A tyrosine flanked by two glutamines sits on a helix of ribonuclease Y, an RNA-cleaving enzyme from a bacterium of the Terrabacteria group. The surrounding surface, which includes several arginines, is the site considered here for a nanobody binder. All structures and binding outcomes come from computation, and none has been measured.

Target sequence: MERIAAIAESELFTRCLSGIEAAEVDRVFCRHGLPHLLDVARIAWILNLERGCGLRRDVVYAAALLHDIGRAAQYQTGEPHDEAGTRVAVEVLDALPEPLRFSGTDRAAILYAVGGHRGALAGREGDAHEGPATADVLARLIKEADGRSRACFSCAARDACYWSEERKNLSMDI

Starting nanobody: DVQLQESGGGLVQAGGSLRLSCAASGSLLKYSLVGWWRQAPGKEREFVARISRTGSILLADSVKGRFTISIDSAENTLALQMNRLKPEDTAVYYCFAFRDDTYWGQGTQVTVSS

The predicted pose of the binder on its target:
Amino acid sequence: MERIAAIAESELFTRCLSGIEAAEVDRVFCRHGLPHLLDVARIAWILNLERGCGLRRDVVYAAALLHDIGRAAQYQTGEPHDEAGTRVAVEVLDALPEPLRFSGTDRAAILYAVGGHRGALAGREGDAHEGPATADVLARLIKEADGRSRACFSCAARDACYWSEERKNLSMDI
Amino acid sequence: DVQLQESGGGLVQAGGSLRLSCAASGSLLKYSLVGWWRQAPGKEREFVARISRTGSILLADSVKGRFTISIDSAENTLALQMNRLKPEDTAVYYCFAFRDDTYWGQGTQVTVSS
Repeated sequence: MERIAAIAESELFTRCLSGIEAAEVDRVFCRHGLPHLLDVARIAWILNLERGCGLRRDVVYAAALLHDIGRAAQYQTGEPHDEAGTRVAVEVLDALPEPLRFSGTDRAAILYAVGGHRGALAGREGDAHEGPATADVLARLIKEADGRSRACFSCAARDACYWSEERKNLSMDI
Repeated sequence: DVQLQESGGGLVQAGGSLRLSCAASGSLLKYSLVGWWRQAPGKEREFVARISRTGSILLADSVKGRFTISIDSAENTLALQMNRLKPEDTAVYYCFAFRDDTYWGQGTQVTVSS
């Protein structure tokens, strides 16, 4: 978890996170600040444990913390957040102190989870590693955890939300 | 679901003008950050202009003073007025709308001949 503390304290991450929180001050729908990112990390970790996926905690938490970081740019110009997020995530991960950098395989998995197709390309540019099963499992857990993090059962904006009633989390089950 | 449809592209000589339009379904333009990006051949997408939900306008430096962005609420259309066009403005222009996700149109070609 020392790697996770370094990500959370990094200049670029904190600047982007502050930008997201500022853009969302009056947002009535689900917000993407630190509480959201931590919910995604914890839910993904629970799912990883319950399903025996074997993912490491720092990999799961890194992917969760970084998965929405591109929204800072998106709020400014509408840039797709997976493209912006991949760019920011590469810079954050590569700026970590050398003893705290992820392996090429883990870096590629994190970037794939953040940016999908774009993240996979960025992961390959630094290291020629292919870990399709691990990267795919991580990305699926982050995506599922992201969706399940929404507390629709207590949301004041539920009726105005663009999610269908079928898609919404209308009971507390995680 | 959201649909965006661009129109108004074409071929124009340098110094000329074009007006792009983007038709949106539902009330998307009223409640979204909306705007335009463009992509020239072999280059990455480039921001052009947007209007925030509160009406604040942002233009890329490369088009400031030449392009104007506006919304026609009655027709639910987003417009980009492009004046004093230059060959470097040649690109596919994409309209976008962002509320919770970003929605893109299919693009319209603008070609500026010298």

Residues are numbered sequentially along each chain, without an antibody numbering scheme. Every change is made in the nanobody, whose starting sequence cannot be placed reliably on the target.

## Mutant 1: positions 58, 98 and 101

With methionine in place of both Leu58 and Phe98, and glutamate in place of Asp101, the nanobody is expected to be a much stronger binder. It now has a defined pose, in which Met98 of CDR3 rests against the target's Gln74 and Tyr75. Met58 in CDR2 only grazes the target's Gln76 and Thr77, and Glu101 only grazes Arg71, Gln74 and His81. Flexible methionine may fit well beside the tyrosine ring, although no change is tested alone. This mutant becomes the current lead.

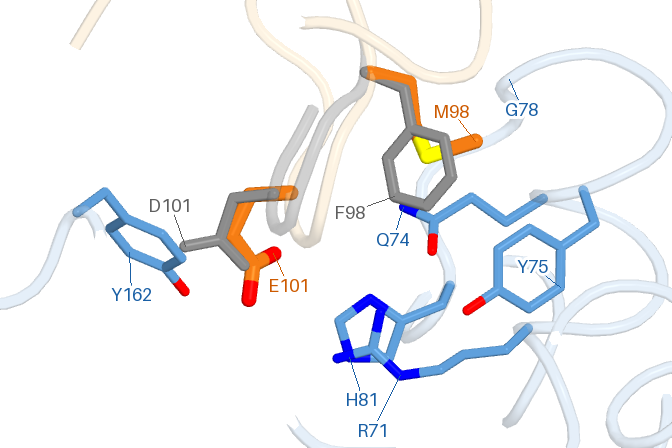
Methionine in place of Phe98 and glutamate in place of Asp101 near the target's Gln74 and Tyr75, with old side chains gray, new ones orange and target residues blue. Each close-up shows one of several predicted models, with close polar atoms joined by dashes; some don't hold up in repeat predictions, and the text doesn't count them.

## Mutant 2: position 99

Glutamate in place of Arg99, in CDR3, is predicted to strengthen binding. The arginine lay against the target's Phe29, whereas the glutamate forms a salt bridge with its Arg27. The neighboring Asp100 also gains a salt bridge, to the target's Arg71. Reversing the charge probably helps because this patch is positive. Glu99 is carried forward.

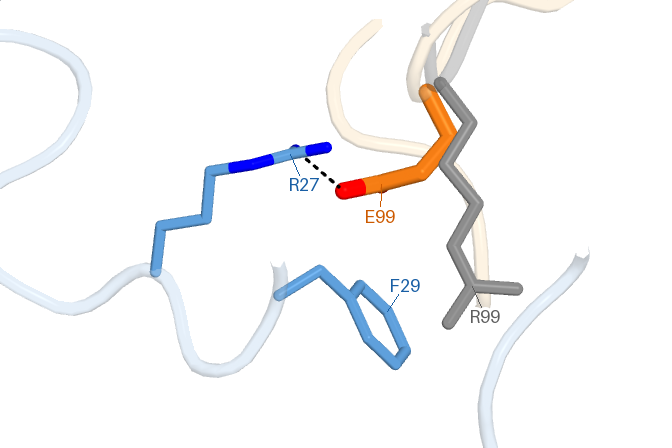
Glutamate in place of Arg99, with the target's Arg27 and Phe29.

## Mutant 3: positions 30, 32 and 56

Serine in place of Lys30, tyrosine in place of Ser32 and aspartate in place of Ser56 give a better predicted binder. Ser32 in CDR1 had no lasting contact, but the larger Tyr32 reaches the target's Tyr75. Asp100 adds a salt bridge to the target's Arg27. Positions 30 and 56 have no steady contact before or after, so the aromatic packing is a plausible cause, though the more negative overall charge could contribute. All three changes join the current lead.

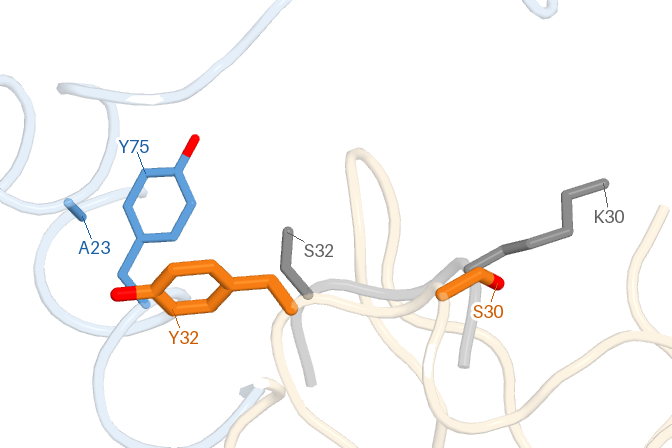
Tyrosine in place of Ser32 and serine in place of Lys30, with the target's Ala23 and Tyr75.

## Mutant 4: positions 33, 96 and 100

With methionine in place of Leu33, isoleucine in place of Phe96 and threonine in place of Asp100, predicted binding is sharply reduced, and no reliable pose remains. In the current lead, Leu33 of CDR1 lies against the target's Tyr75 and Thr77, and Phe96 of CDR3 covers its Thr77 and Gly78. Asp100 pairs with the target's Arg27 and Arg71 and hydrogen-bonds to Tyr162. Neutral threonine cannot form salt bridges, but the packing changes may share the blame. The mutant is discarded.

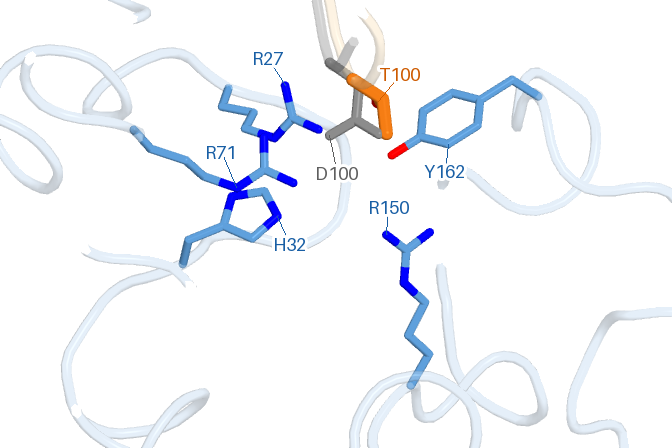
Threonine in place of Asp100, overlaid on the current lead's pose near the target's Arg27, Arg71 and Tyr162.

## Mutant 5: positions 32, 98 and 102

Histidine in place of Tyr32, phenylalanine in place of Met98 and serine in place of Thr102 make a far poorer predicted binder. Positions 32 and 98 keep their partners. In CDR3, Ser102 still hydrogen-bonds to the target's Gln74 but loses threonine's packing and backbone hydrogen bond at Gly78. Phe96 also parts from the target's Thr77, and Asp100 loses its backbone bond to Gln74. A bulkier ring at 98 and a missing methyl at 102 may unseat the loop. None of the changes is kept.

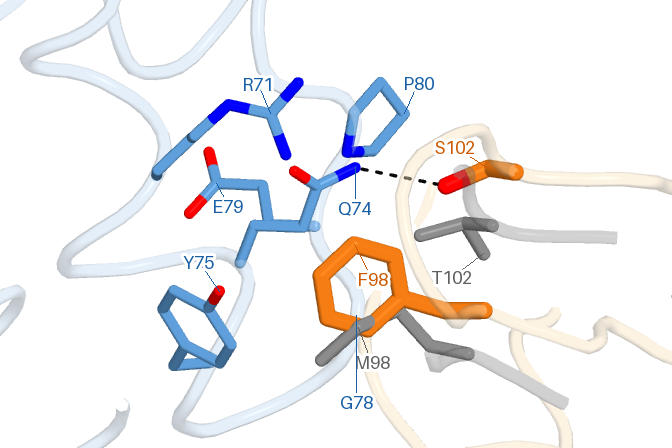
Serine in place of Thr102 and phenylalanine in place of Met98, near the target's Gln74, Tyr75 and Gly78.

## Mutant 6: positions 32, 33 and 100

Phenylalanine in place of Tyr32, asparagine in place of Leu33 and isoleucine in place of Asp100 are predicted to weaken binding greatly. No dependable pose is found. Isoleucine offers the target's arginines no charge, and polar asparagine probably packs less well than leucine against its Tyr75. The current lead stands.

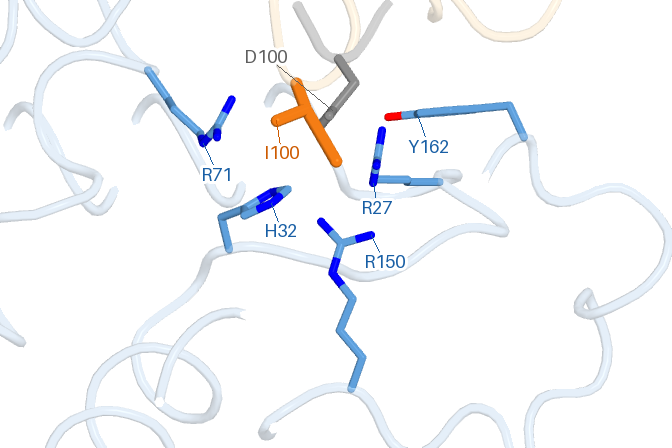
Isoleucine in place of Asp100, with the target's Arg27, Arg71 and Tyr162.

## Mutant 7: positions 50, 96 and 100

A mutant with isoleucine in place of Arg50, asparagine in place of Phe96 and glycine in place of Asp100 is expected to be a much weaker binder. Its placement is uncertain, and it is dropped. Arg50 in CDR2 had hydrogen-bonded to the backbone of the target's Gln76, which an isoleucine side chain cannot do. The ring at 96 and the charge at 100 vanish too, so the causes cannot be separated.

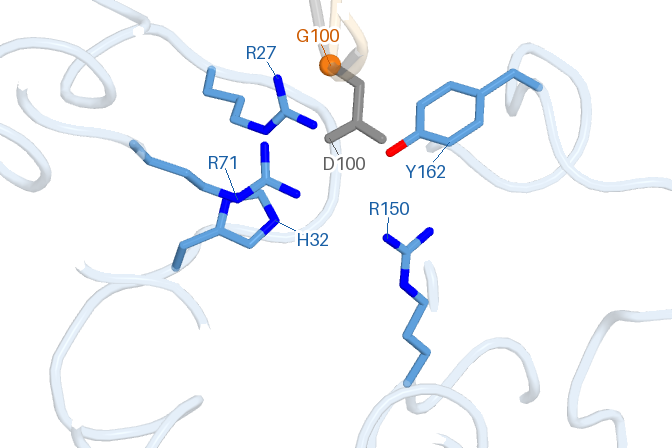
Glycine in place of Asp100, overlaid on the current lead's pose near the target's Arg27, Arg71 and Tyr162.

## Mutant 8: positions 32, 33 and 96

Predicted binding falls steeply with phenylalanine in place of both Tyr32 and Leu33, and isoleucine in place of Phe96. Phe32 adds contact with the target's Ala23, and Phe33 spreads from Tyr75 to Gly78, but Ile96 scarcely reaches Thr77 and Gly78. Glu99 and Asp100 lose backbone hydrogen bonds to the target's Arg27 and Gln74, respectively. Extra bulk in CDR1 apparently cannot make up for a loosened CDR3, and the mutant is set aside.

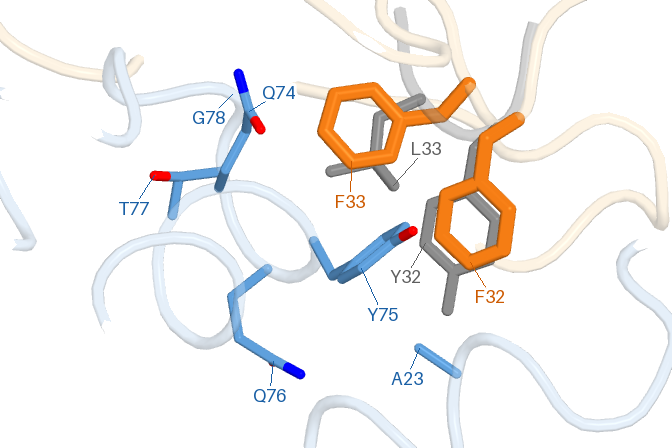
Phenylalanine in place of Leu33 and Tyr32, with the target's Ala23 and Gln74 through Gly78.

## Mutant 9: positions 29, 52 and 58

Serine in place of Leu29, glutamine in place of Ser52 and leucine in place of Met58 leave predicted binding essentially unchanged. Positions 29 and 52 make no lasting contact in either form, and leucine brushes the target's Gln76 and Thr77 as methionine did. This suggests that Met58 contributed little to mutant 1. The current lead is retained.

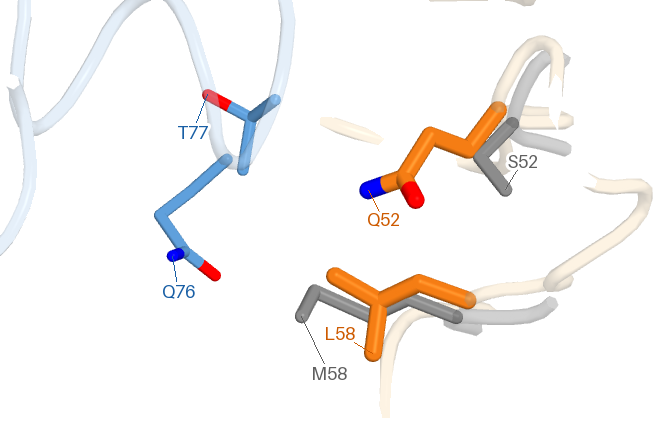
Leucine in place of Met58 and glutamine in place of Ser52, with the target's Gln76 and Thr77.

## Mutant 10: positions 32, 96 and 98

Histidine in place of Tyr32, tyrosine in place of Phe96 and valine in place of Met98 yield a poorer predicted binder. All three keep their packing partners, while His32 also reaches the target's Ala23 and Tyr96 hydrogen-bonds to its Thr77 backbone. However, Asp100 loses its salt bridges, and Glu99 its backbone bond to the target's Arg27. These losses seem to outweigh the gains, and the changes are not adopted.

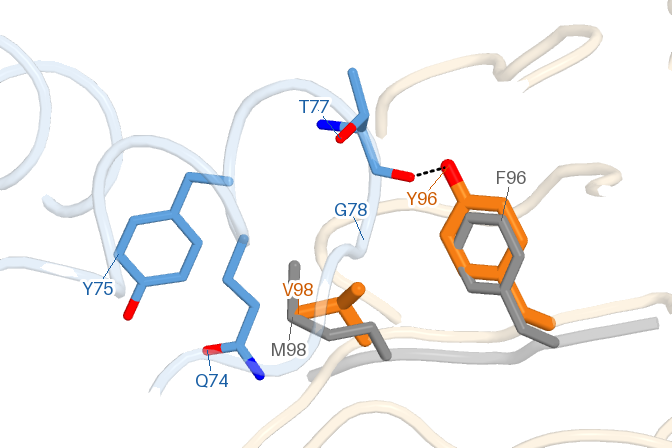
Tyrosine in place of Phe96 and valine in place of Met98, with the target's Gln74, Tyr75, Thr77 and Gly78.

## Mutant 11: positions 30, 56 and 98

With lysine in place of Ser30, serine in place of Asp56 and alanine in place of Met98, predicted binding is reduced. The restored Lys30 and Ser56 still lack steady contacts. Ala98 touches the target's Gln74 but not Tyr75, and Tyr32 loses Tyr75 as well. The Glu99 backbone bond and Asp100 salt bridge to the target's Arg27 also disappear. Methionine's length may support these neighbors, though a charge effect cannot be excluded. The current lead remains.

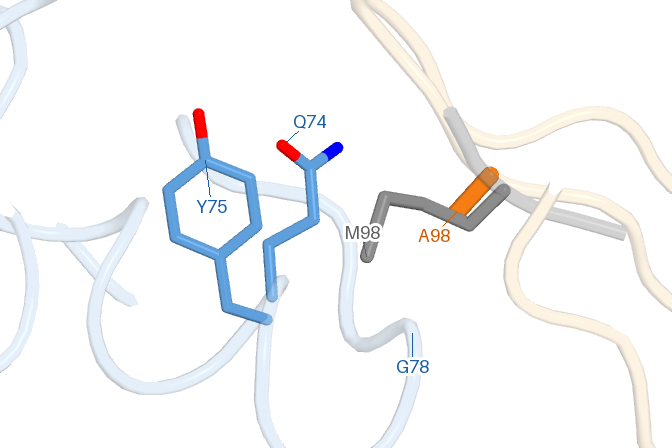
Alanine in place of Met98, with the target's Gln74, Tyr75 and Gly78.

## Mutant 12: positions 32, 33 and 100

Alanine in place of Tyr32, tyrosine in place of Leu33 and glutamine in place of Asp100 are predicted to weaken binding severely. The mutant has no trustworthy pose and is discarded. Glutamine can hydrogen-bond but lacks the charge that suits the target's arginines, and the CDR1 changes probably disturb packing around its Tyr75.

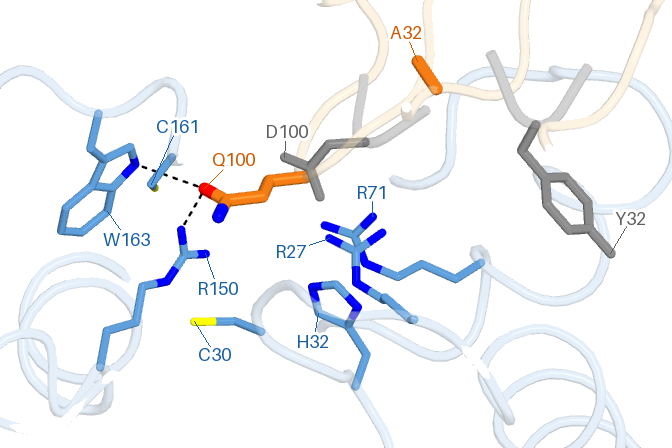
Glutamine in place of Asp100 and alanine in place of Tyr32, with target residues including Arg27, Arg71 and Arg150.

## Mutant 13: positions 32, 33 and 100

Lysine in place of Tyr32, glutamate in place of Leu33 and serine in place of Asp100 produce a much poorer predicted binder, again without a settled pose. Charged groups now replace the side chains that covered the target's Tyr75, while the acid facing its arginines is gone. Either could be costly, and nothing is carried forward.

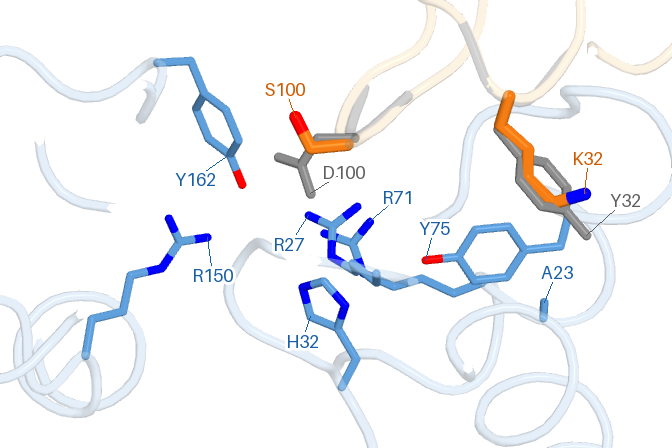
Serine in place of Asp100 and lysine in place of Tyr32, overlaid on the current lead's pose near the target's Arg27, Arg71 and Tyr75.

## Mutant 14: position 50

Histidine in place of Arg50 is expected to make a far weaker binder. It keeps the hydrogen bond to the target's Gln76 backbone and adds packing against Thr77. Trp37 gains contact with the target's Thr77, and Glu99 with Tyr162, but Leu33 and Phe96 both lose Thr77. The shorter ring may rearrange this packing, although the contacts do not fully explain so large an effect. Arg50 stays.

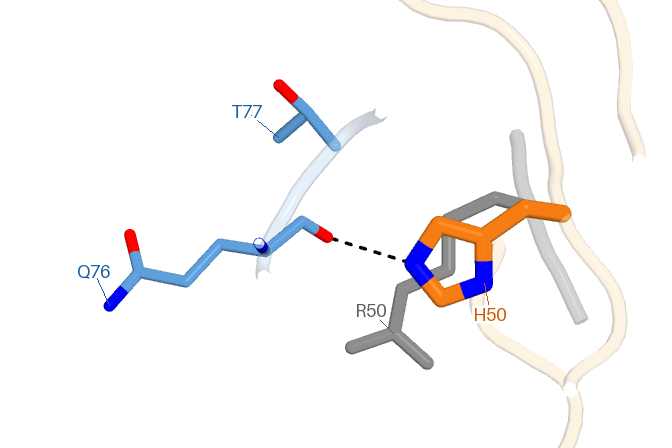
Histidine in place of Arg50, with the target's Gln76 and Thr77.

## Mutant 15: position 96

With proline in place of Phe96, predicted binding is greatly reduced, and the pose is no longer reliable. Proline removes the broad ring that covered the target's Thr77 and Gly78, and it may also distort the strand leading into CDR3. Phe96 is kept.

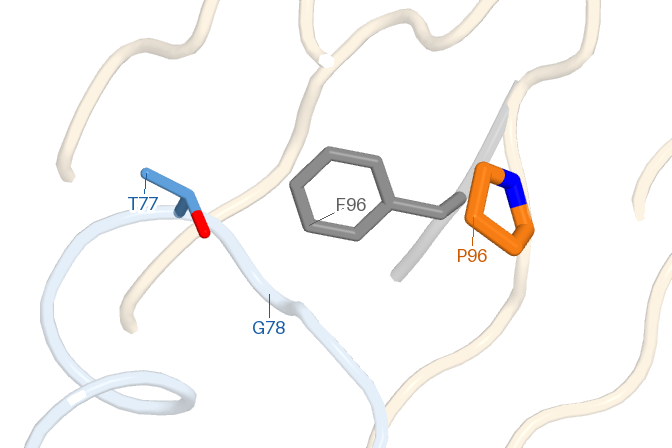
Proline in place of Phe96, overlaid on the current lead's pose beside the target's Thr77 and Gly78.

## What the target asks of a binder

The best design is mutant 3, which includes the changes from mutants 1 and 2. It has a confidently modelled interface and is a far better predicted binder than the starting nanobody.

Final nanobody: DVQLQESGGGLVQAGGSLRLSCAASGSLLSYYLVGWWRQAPGKEREFVARISRTGDIMLADSVKGRFTISIDSAENTLALQMNRLKPEDTAVYYCFAMEDETYWGQGTQVTVSS

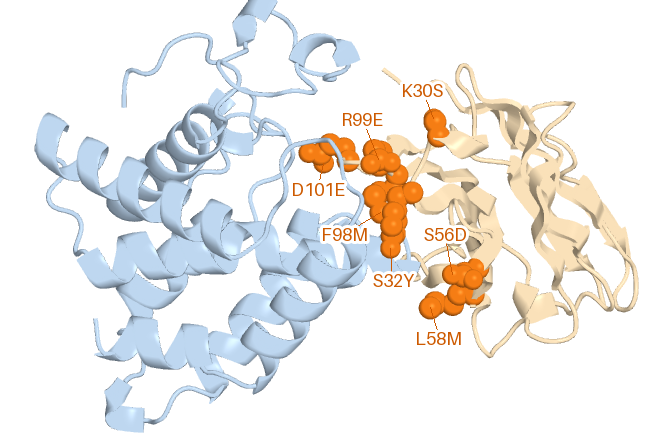
The final complex, with the target pale blue, the nanobody pale orange and side chains that differ from the start shown as orange spheres.

The predictions favor acidic residues at nanobody positions 99 and 100, facing the target's Arg27 and Arg71. Every mutant that replaces Asp100 loses its pose, though each carries other changes too.

Along the target's Gln74 to Gly78, they favor close packing by aromatic Tyr32 and Phe96, aliphatic Leu33 and flexible Met98, with hydrogen bonds from Arg50 and Thr102. Of these, only Arg50 and Phe96 are changed alone. The framework contributes as well: Trp37 and Phe47 meet the target's Thr77, Arg45 pairs with its Glu83, and Trp104 rests on its Pro80. Nanobody positions 29, 52 and 58 appear tolerant.

The models argue against a positive charge at 99, histidine at 50 and proline at 96. Less directly, they disfavor a neutral residue at 100, a short side chain at 98, and added contacts that come at the expense of CDR3's salt bridges and backbone hydrogen bonds.